Designing a minibinder against chorismate mutase

The target is chorismate mutase from Bacillales.

Target sequence: MRAIRGATTIETNSPEAIYAATKELFEEILTQNEITDSEQLTSVIITVTEDIFAAFPAKAVRETPGFEYVPVMGMQEIPVPNSLPMCIRFMVFTDLHKPLEAINHVYLRGAKVLRPDLVKEEDA

Starting binder: SKELIETLTGYDKKGRKVVGELYREGDTFYLYFYFYDANGDLDYYAKEFIDFEAKESYYDEEYYSVEEVKQAMANMMAAFLQ

Co-folded model of the target and the binder:
Amino acid sequence: MRAIRGATTIETNSPEAIYAATKELFEEILTQNEITDSEQLTSVIITVTEDIFAAFPAKAVRETPGFEYVPVMGMQEIPVPNSLPMCIRFMVFTDLHKPLEAINHVYLRGAKVLRPDLVKEEDA
Amino acid sequence: SKELIETLTGYDKKGRKVVGELYREGDTFYLYFYFYDANGDLDYYAKEFIDFEAKESYYDEEYYSVEEVKQAMANMMAAFLQ
Repeated sequence: MRAIRGATTIETNSPEAIYAATKELFEEILTQNEITDSEQLTSVIITVTEDIFAAFPAKAVRETPGFEYVPVMGMQEIPVPNSLPMCIRFMVFTDLHKPLEAINHVYLRGAKVLRPDLVKEEDA
Repeated sequence: SKELIETLTGYDKKGRKVVGELYREGDTFYLYFYFYDANGDLDYYAKEFIDFEAKESYYDEEYYSVEEVKQAMANMMAAFLQ
């Protein structure tokens, strides 16, 4: 079993912003790891910082076509001083038989500061 | 008060210890992970608590069983030890 990690941020604590950012992150995780079949996923854990509370992000995963039955659990991240605010994090558990270094972790928007070494930029 | 439900201890491929502790208080679970360095000293800890819409009334409630939370804890531990 492998775990794929990801994170993103939102600017507004609203259901629309939460769902849009969650969907964006989940779809990017699927794309970058070549996951096309929900049977490749065992489960998903989503955490939010305490400043995100207008909706459950798990809904955006369940509404992803083809992934309606993937087990998803939501958690609230305990606040730590100087941590990134307005942050949504993913742990995606999968049966992919890739080496650890072949797993593509995904950091979007303001969350890129967490893993600048993993962020890939296109050459102009 | 919080009740300790489960403790897991594991070692990653570099021999570094990770300890997970799961507590319950009412409908809320508290999941703590303690990460130790190669010298056996506590390096940092991560705290997660599992709370869901039970405190909020603007959409459907979700309850997780103790077994579901224990499985999530085990999955996170396995991921940290890789």

All structures and binding effects described here are computed, not measured.

1. Where does the Tyr45 to Lys mutant land relative to the parent sequence, the best binder so far? Result: On par, by prediction. Neither side chain at this position in the binder's fourth strand keeps a steady contact with the target, which may explain the indifference. The edit is not kept.

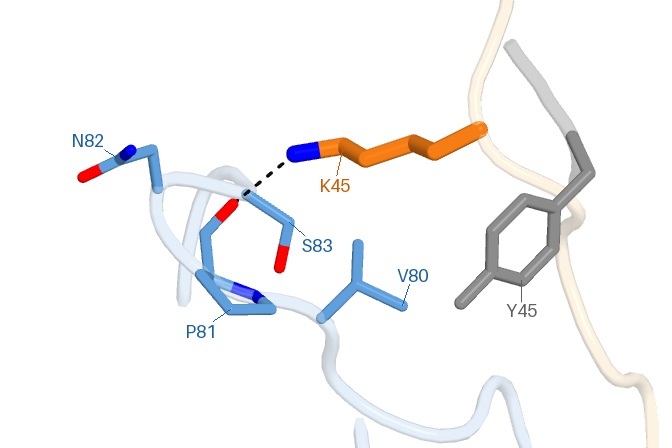
Tyr45 to Lys near target Val80, Pro81, Asn82 and Ser83, with the old side chain overlaid in gray, the new one orange and target residues blue. Here and below, any dashes link polar atoms that lie close in one sampled model; a bond that most other predictions lack is treated as absent in the text.

2. Does Ala72 to Met reduce predicted affinity? Result: Yes, it seems to fall sharply. Ala72, in the binder's helix, rests against target Met73, and the mutant cannot be placed reliably on the target. Methionine suits a nonpolar neighbour, so the likely problem is lack of room. Ala72 stays.

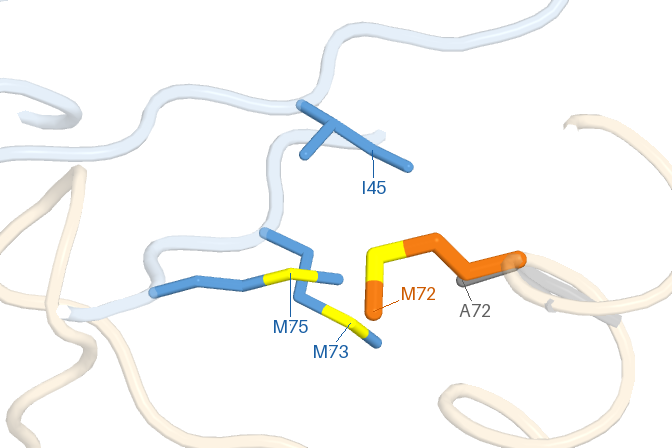
Ala72 to Met, overlaid on the parent pose, with target Ile45, Met73 and Met75.

3. How do Glu62 to Met, Tyr64 to Met and Ala79 to Glu together affect recognition of the target? Result: Predicted recognition suffers greatly. In the parent sequence, loop residue Glu62 forms a salt bridge with target Arg62, while Tyr64 lies against target Met73 and hydrogen-bonds to the backbone of target Gly74. Helix residue Ala79 grazes target Ala3, Arg5, Met91 and Phe93. The mutant has no dependable pose and is dropped, with no single edit to blame.

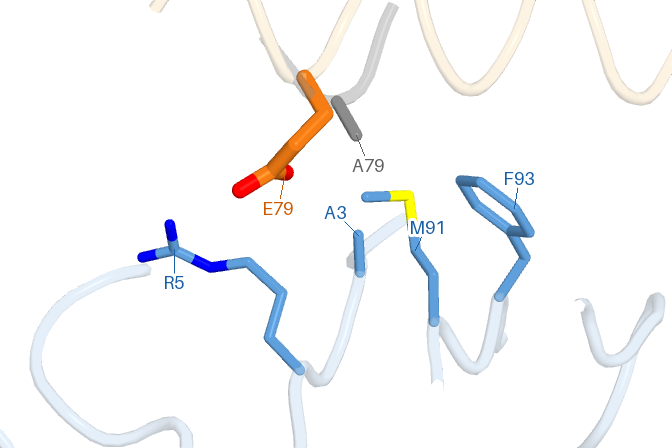
Ala79 to Glu with target Ala3, Arg5, Met91 and Phe93.

4. Are Lys13 to Leu, Tyr58 to Ser and Met76 to Trp likely to harm binding? Result: Yes, they are predicted to be harmful. Binder loop residues Lys13 and Tyr58 only brush the target, whereas helix residue Met76 nestles against target Ile45 and Met91. A rigid tryptophan may fit poorly there, but the edits are not separated and the mutant's placement is uncertain. None is kept.

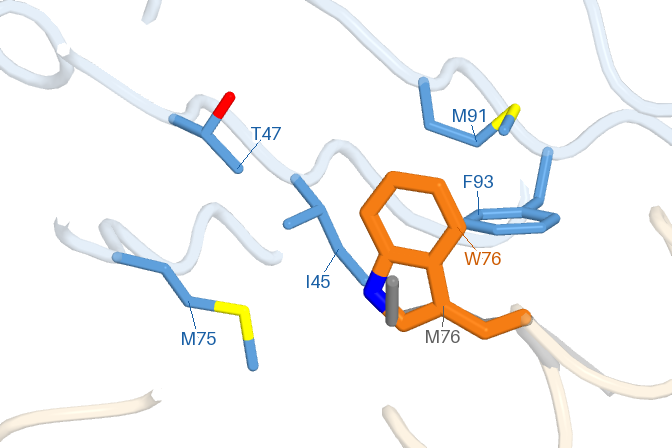
Met76 to Trp with target Ile45, Thr47, Met75, Met91 and Phe93.

5. Are Glu48 to Ala, Phe49 to Leu and Tyr58 to Thr tolerated? Result: No, much predicted affinity is lost. Binder Glu48 and Tyr58 make only glancing contacts, but Phe49, in the fourth strand, lies against target Gln76 and shares a backbone hydrogen bond with it. Leucine could in principle keep that bond, and no reliable pose emerges to explain the loss. The parent sequence stands.

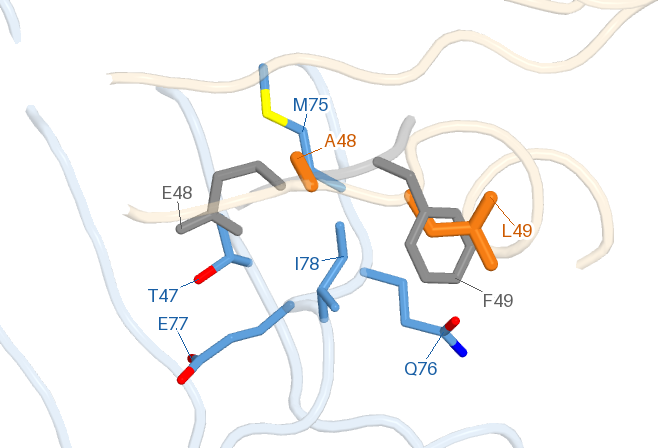
Glu48 to Ala and Phe49 to Leu, overlaid on the parent pose, with target Thr47 and Met75 through Ile78.

6. Where does Glu62 to Tyr land relative to the parent sequence? Result: About level, by prediction. The salt bridge to target Arg62 disappears, and the tyrosine finds no steady partner. Elsewhere, binder Asn75 gains a hydrogen bond to target Ser43, and binder Tyr32 loses its packing against target Ile78. The bridge appears dispensable, but the edit is not adopted.

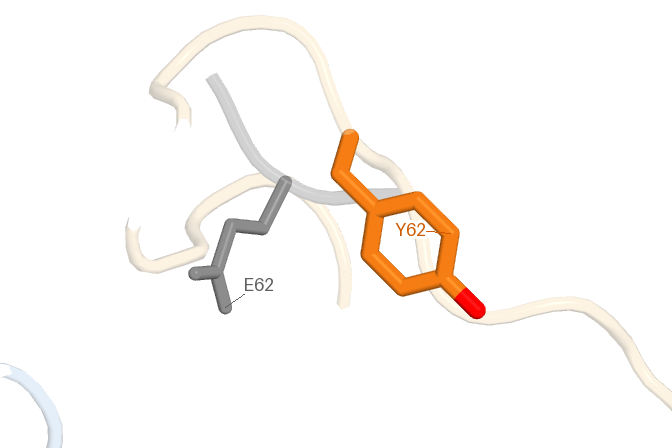
Glu62 to Tyr, with the old binder overlaid on the new pose and no target residue close enough to draw.

7. Does Met76 to Glu reduce predicted affinity? Result: Yes, it seems to drop steeply. The binder's methionine sits against target Ile45 and Met91, while the mutant finds no convincing pose. Burying a charge among these nonpolar side chains would probably be costly, since they cannot replace the water it sheds. Met76 stays.

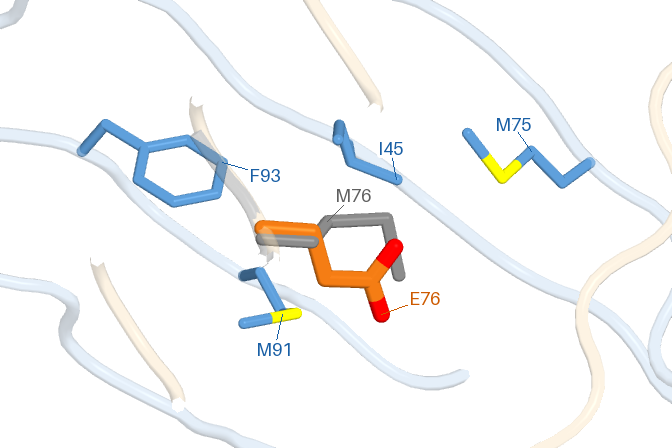
Met76 to Glu, overlaid on the parent pose, with target Ile45, Met75, Met91 and Phe93.

8. What do Lys47 to Leu, Tyr64 to Trp and Asn75 to Gly do to recognition? Result: Predicted recognition suffers badly. Binder strand residue Lys47 meets target Ile78 through packing and a backbone hydrogen bond, and helix residue Asn75 rests on target Met1 and Phe93. Tryptophan lacks the hydroxyl of binder Tyr64, and glycine tends to loosen helices. Either could matter, but the mutant's pose is unresolved. All three edits are discarded.

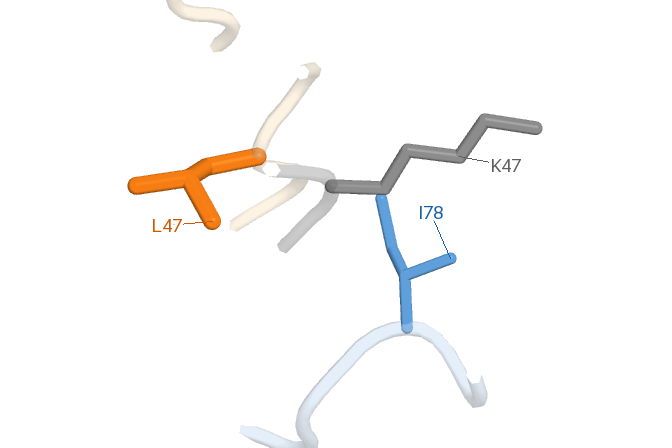
Lys47 to Leu beside target Ile78.

9. Are Lys47 to Arg, Tyr64 to Met and Asn75 to Gln likely to harm binding? Result: Yes, severe harm is predicted. The mutant cannot be positioned with confidence and is dropped. Two edits are conservative, so suspicion falls on losing binder Tyr64 and its contacts with target Met73 and Gly74. Mutants 3 and 8 also replace it, though never alone.

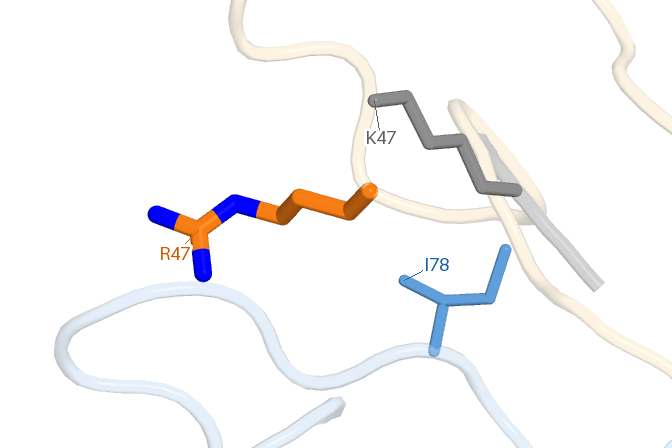
Lys47 to Arg, overlaid on the parent pose, beside target Ile78.

10. Is Ala72 to Glu tolerated? Result: No, predicted affinity is lost. A longer, charged side chain replaces the methyl group that meets target Met73, and no trustworthy pose remains. Crowding is again plausible, perhaps with a cost for burying charge. The edit is rejected.

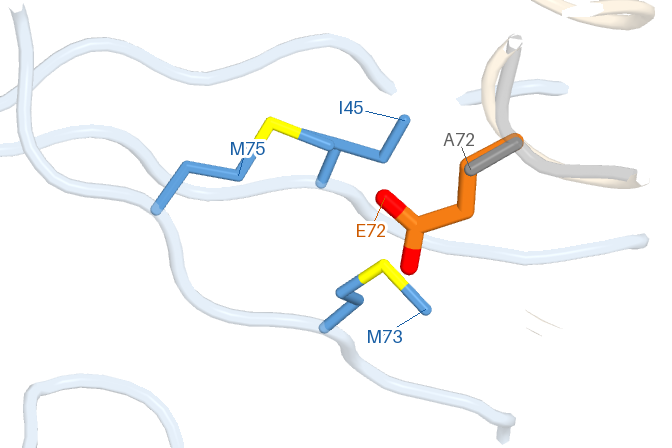
Ala72 to Glu, overlaid on the parent pose, with target Ile45, Met73 and Met75.

11. Where does Ala72 to Val land relative to the parent sequence? Result: Far below it, by prediction. Even this modest, nonpolar enlargement leaves the binder without a reliable pose. Valine also suits helices less well, but the losses with methionine and glutamate suggest that space beside target Met73 is the shared constraint. Ala72 stays.

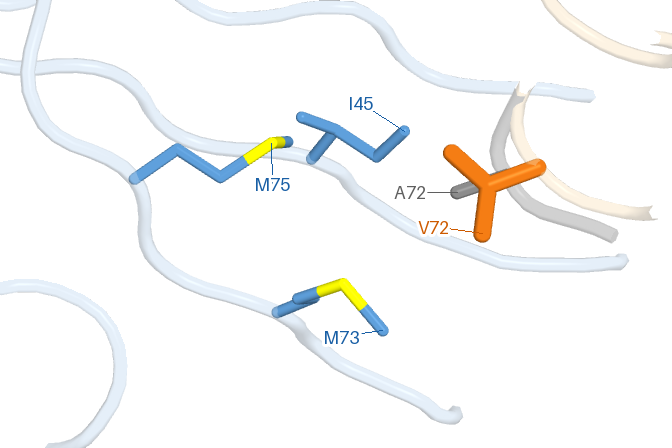
Ala72 to Val with target Ile45, Met73 and Met75.

12. Do Lys13 to Arg, Phe49 to Lys and Glu61 to Lys reduce predicted affinity? Result: No, it seems to rise greatly. Binder Arg13 settles against target Leu100, which the lysine only brushed. Binder Lys49 keeps the backbone bond to target Gln76 but now leans on target Ile78, while loop position 61 still has no steady contact. The pose shifts, bringing binder Tyr30, Tyr45 and Glu48 against target Ile78, Val80 and Met75, respectively, as the binder's Tyr32 packing and Glu62 salt bridge are lost. The gain may come from this reseating, and no edit can be credited alone. This mutant becomes the parent sequence.

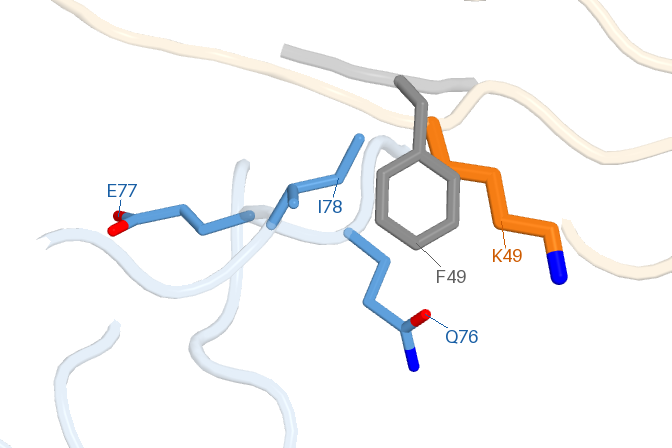
Phe49 to Lys with target Gln76, Glu77 and Ile78.

13. How does Tyr32 to Trp affect recognition? Result: Predicted recognition suffers greatly. Tyr32, in the binder's third strand, only skims target Ile78, and tryptophan makes no lasting contact. The pose shifts and binder Tyr45 loses its packing against target Val80, suggesting that the larger ring acts indirectly. Tyr32 stays.

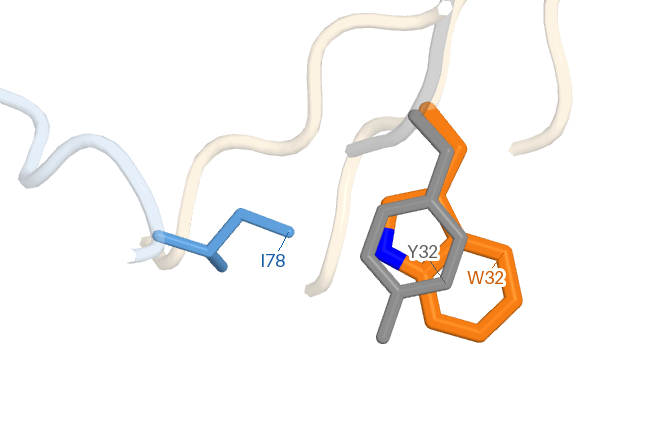
Tyr32 to Trp beside target Ile78.

14. Is Glu48 to Phe likely to harm binding? Result: No, it is predicted to help. Binder Glu48 lies against target Thr47, Met75 and Glu77. It hydrogen-bonds to that glutamate's backbone but also brings two negative charges close together. Phenylalanine gives up the bond and keeps the same neighbours, probably benefiting from relieved repulsion and a broader nonpolar surface. Binder Gln82 also gains a hydrogen bond to the backbone of target Met1. The edit joins the parent sequence.

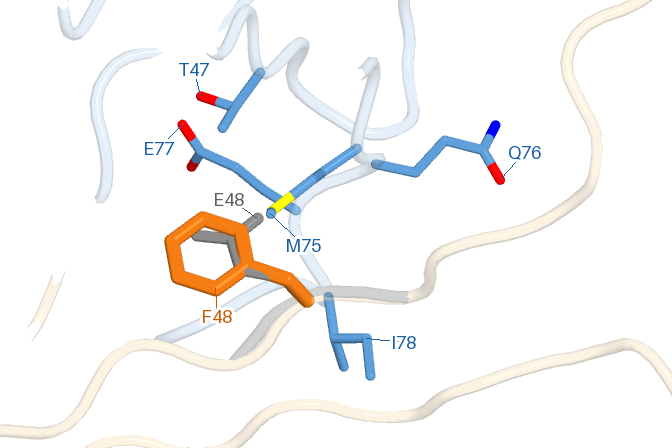
Glu48 to Phe with target Thr47 and Met75 through Ile78.

15. Is Ile50 to Leu tolerated? Result: Yes, with predicted affinity essentially unchanged. Both isomers reach target Met75 from the fourth strand, so their branching seems to matter little. The hydrogen bond from binder Gln82 moves along the target backbone from Met1 to Ala3. Ile50 is retained.

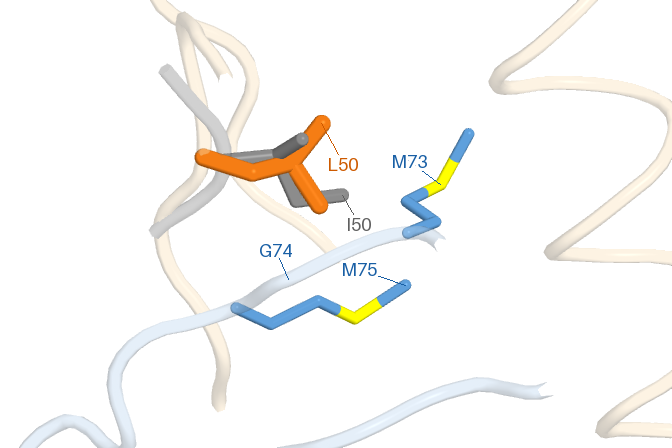
Ile50 to Leu with target Met73, Gly74 and Met75.

16. Where does the mutant with Lys47 to Leu, Tyr58 to Leu and Gln82 to Val land relative to the parent sequence? Result: Above it, by prediction. Binder Leu47 preserves the backbone bond and packing with target Ile78 and also reaches target Val80. Binder Val82 stays against target Leu100 but loses the hydrogen bond to target Met1. Loop position 58 has no steady contact before or after, and binder Glu53 newly meets target Phe56. Added nonpolar packing may explain the gain, though Leu47 also appears in the much poorer mutant 8 and is never tested alone. All three edits are kept.

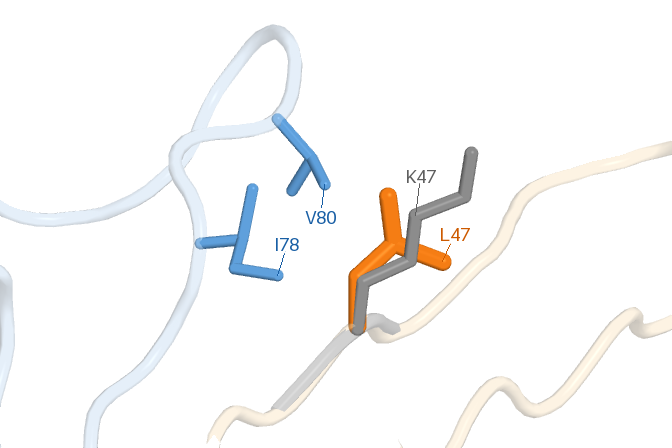
Lys47 to Leu with target Ile78 and Val80.

Mutant 16 is the best design overall, with a confidently modelled interface and predicted binding far better than at the start.

Final binder: SKELIETLTGYDRKGRKVVGELYREGDTFYLYFYFYDANGDLDYYALFKIDFEAKESLYDKEYYSVEEVKQAMANMMAAFLV

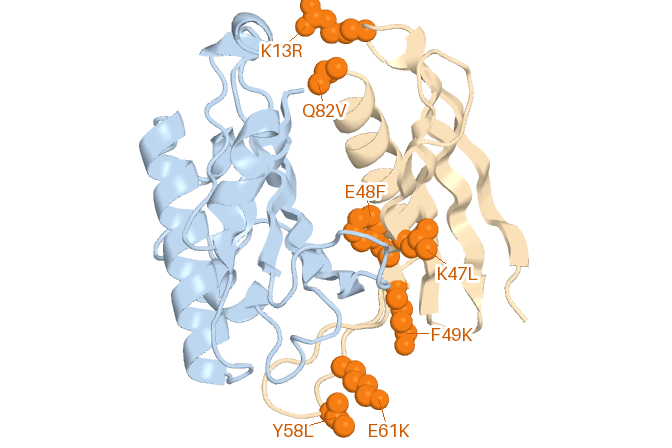
The final complex, with the target pale blue, the binder pale orange and side chains that differ from the start as orange spheres.

The predictions favor a binder strand whose positions 47 and 49 pair with the backbone of target Ile78 and Gln76. Its side chains are largely nonpolar: Tyr45 and Leu47 against target Val80, Phe48 rather than an acid beside target Glu77, and isoleucine or leucine at 50 against target Met75. Lysine is accommodated at 49.

On the binder's helix, they favor a small alanine at 72 against target Met73 and a flexible, nonpolar methionine at 76 against target Ile45 and Met91. In the loops, Tyr64 seems worth preserving, on evidence from combined edits only, while the Glu62 salt bridge appears optional. The changes to avoid are a larger side chain at binder position 72, a negative charge at 76 and tryptophan at 32.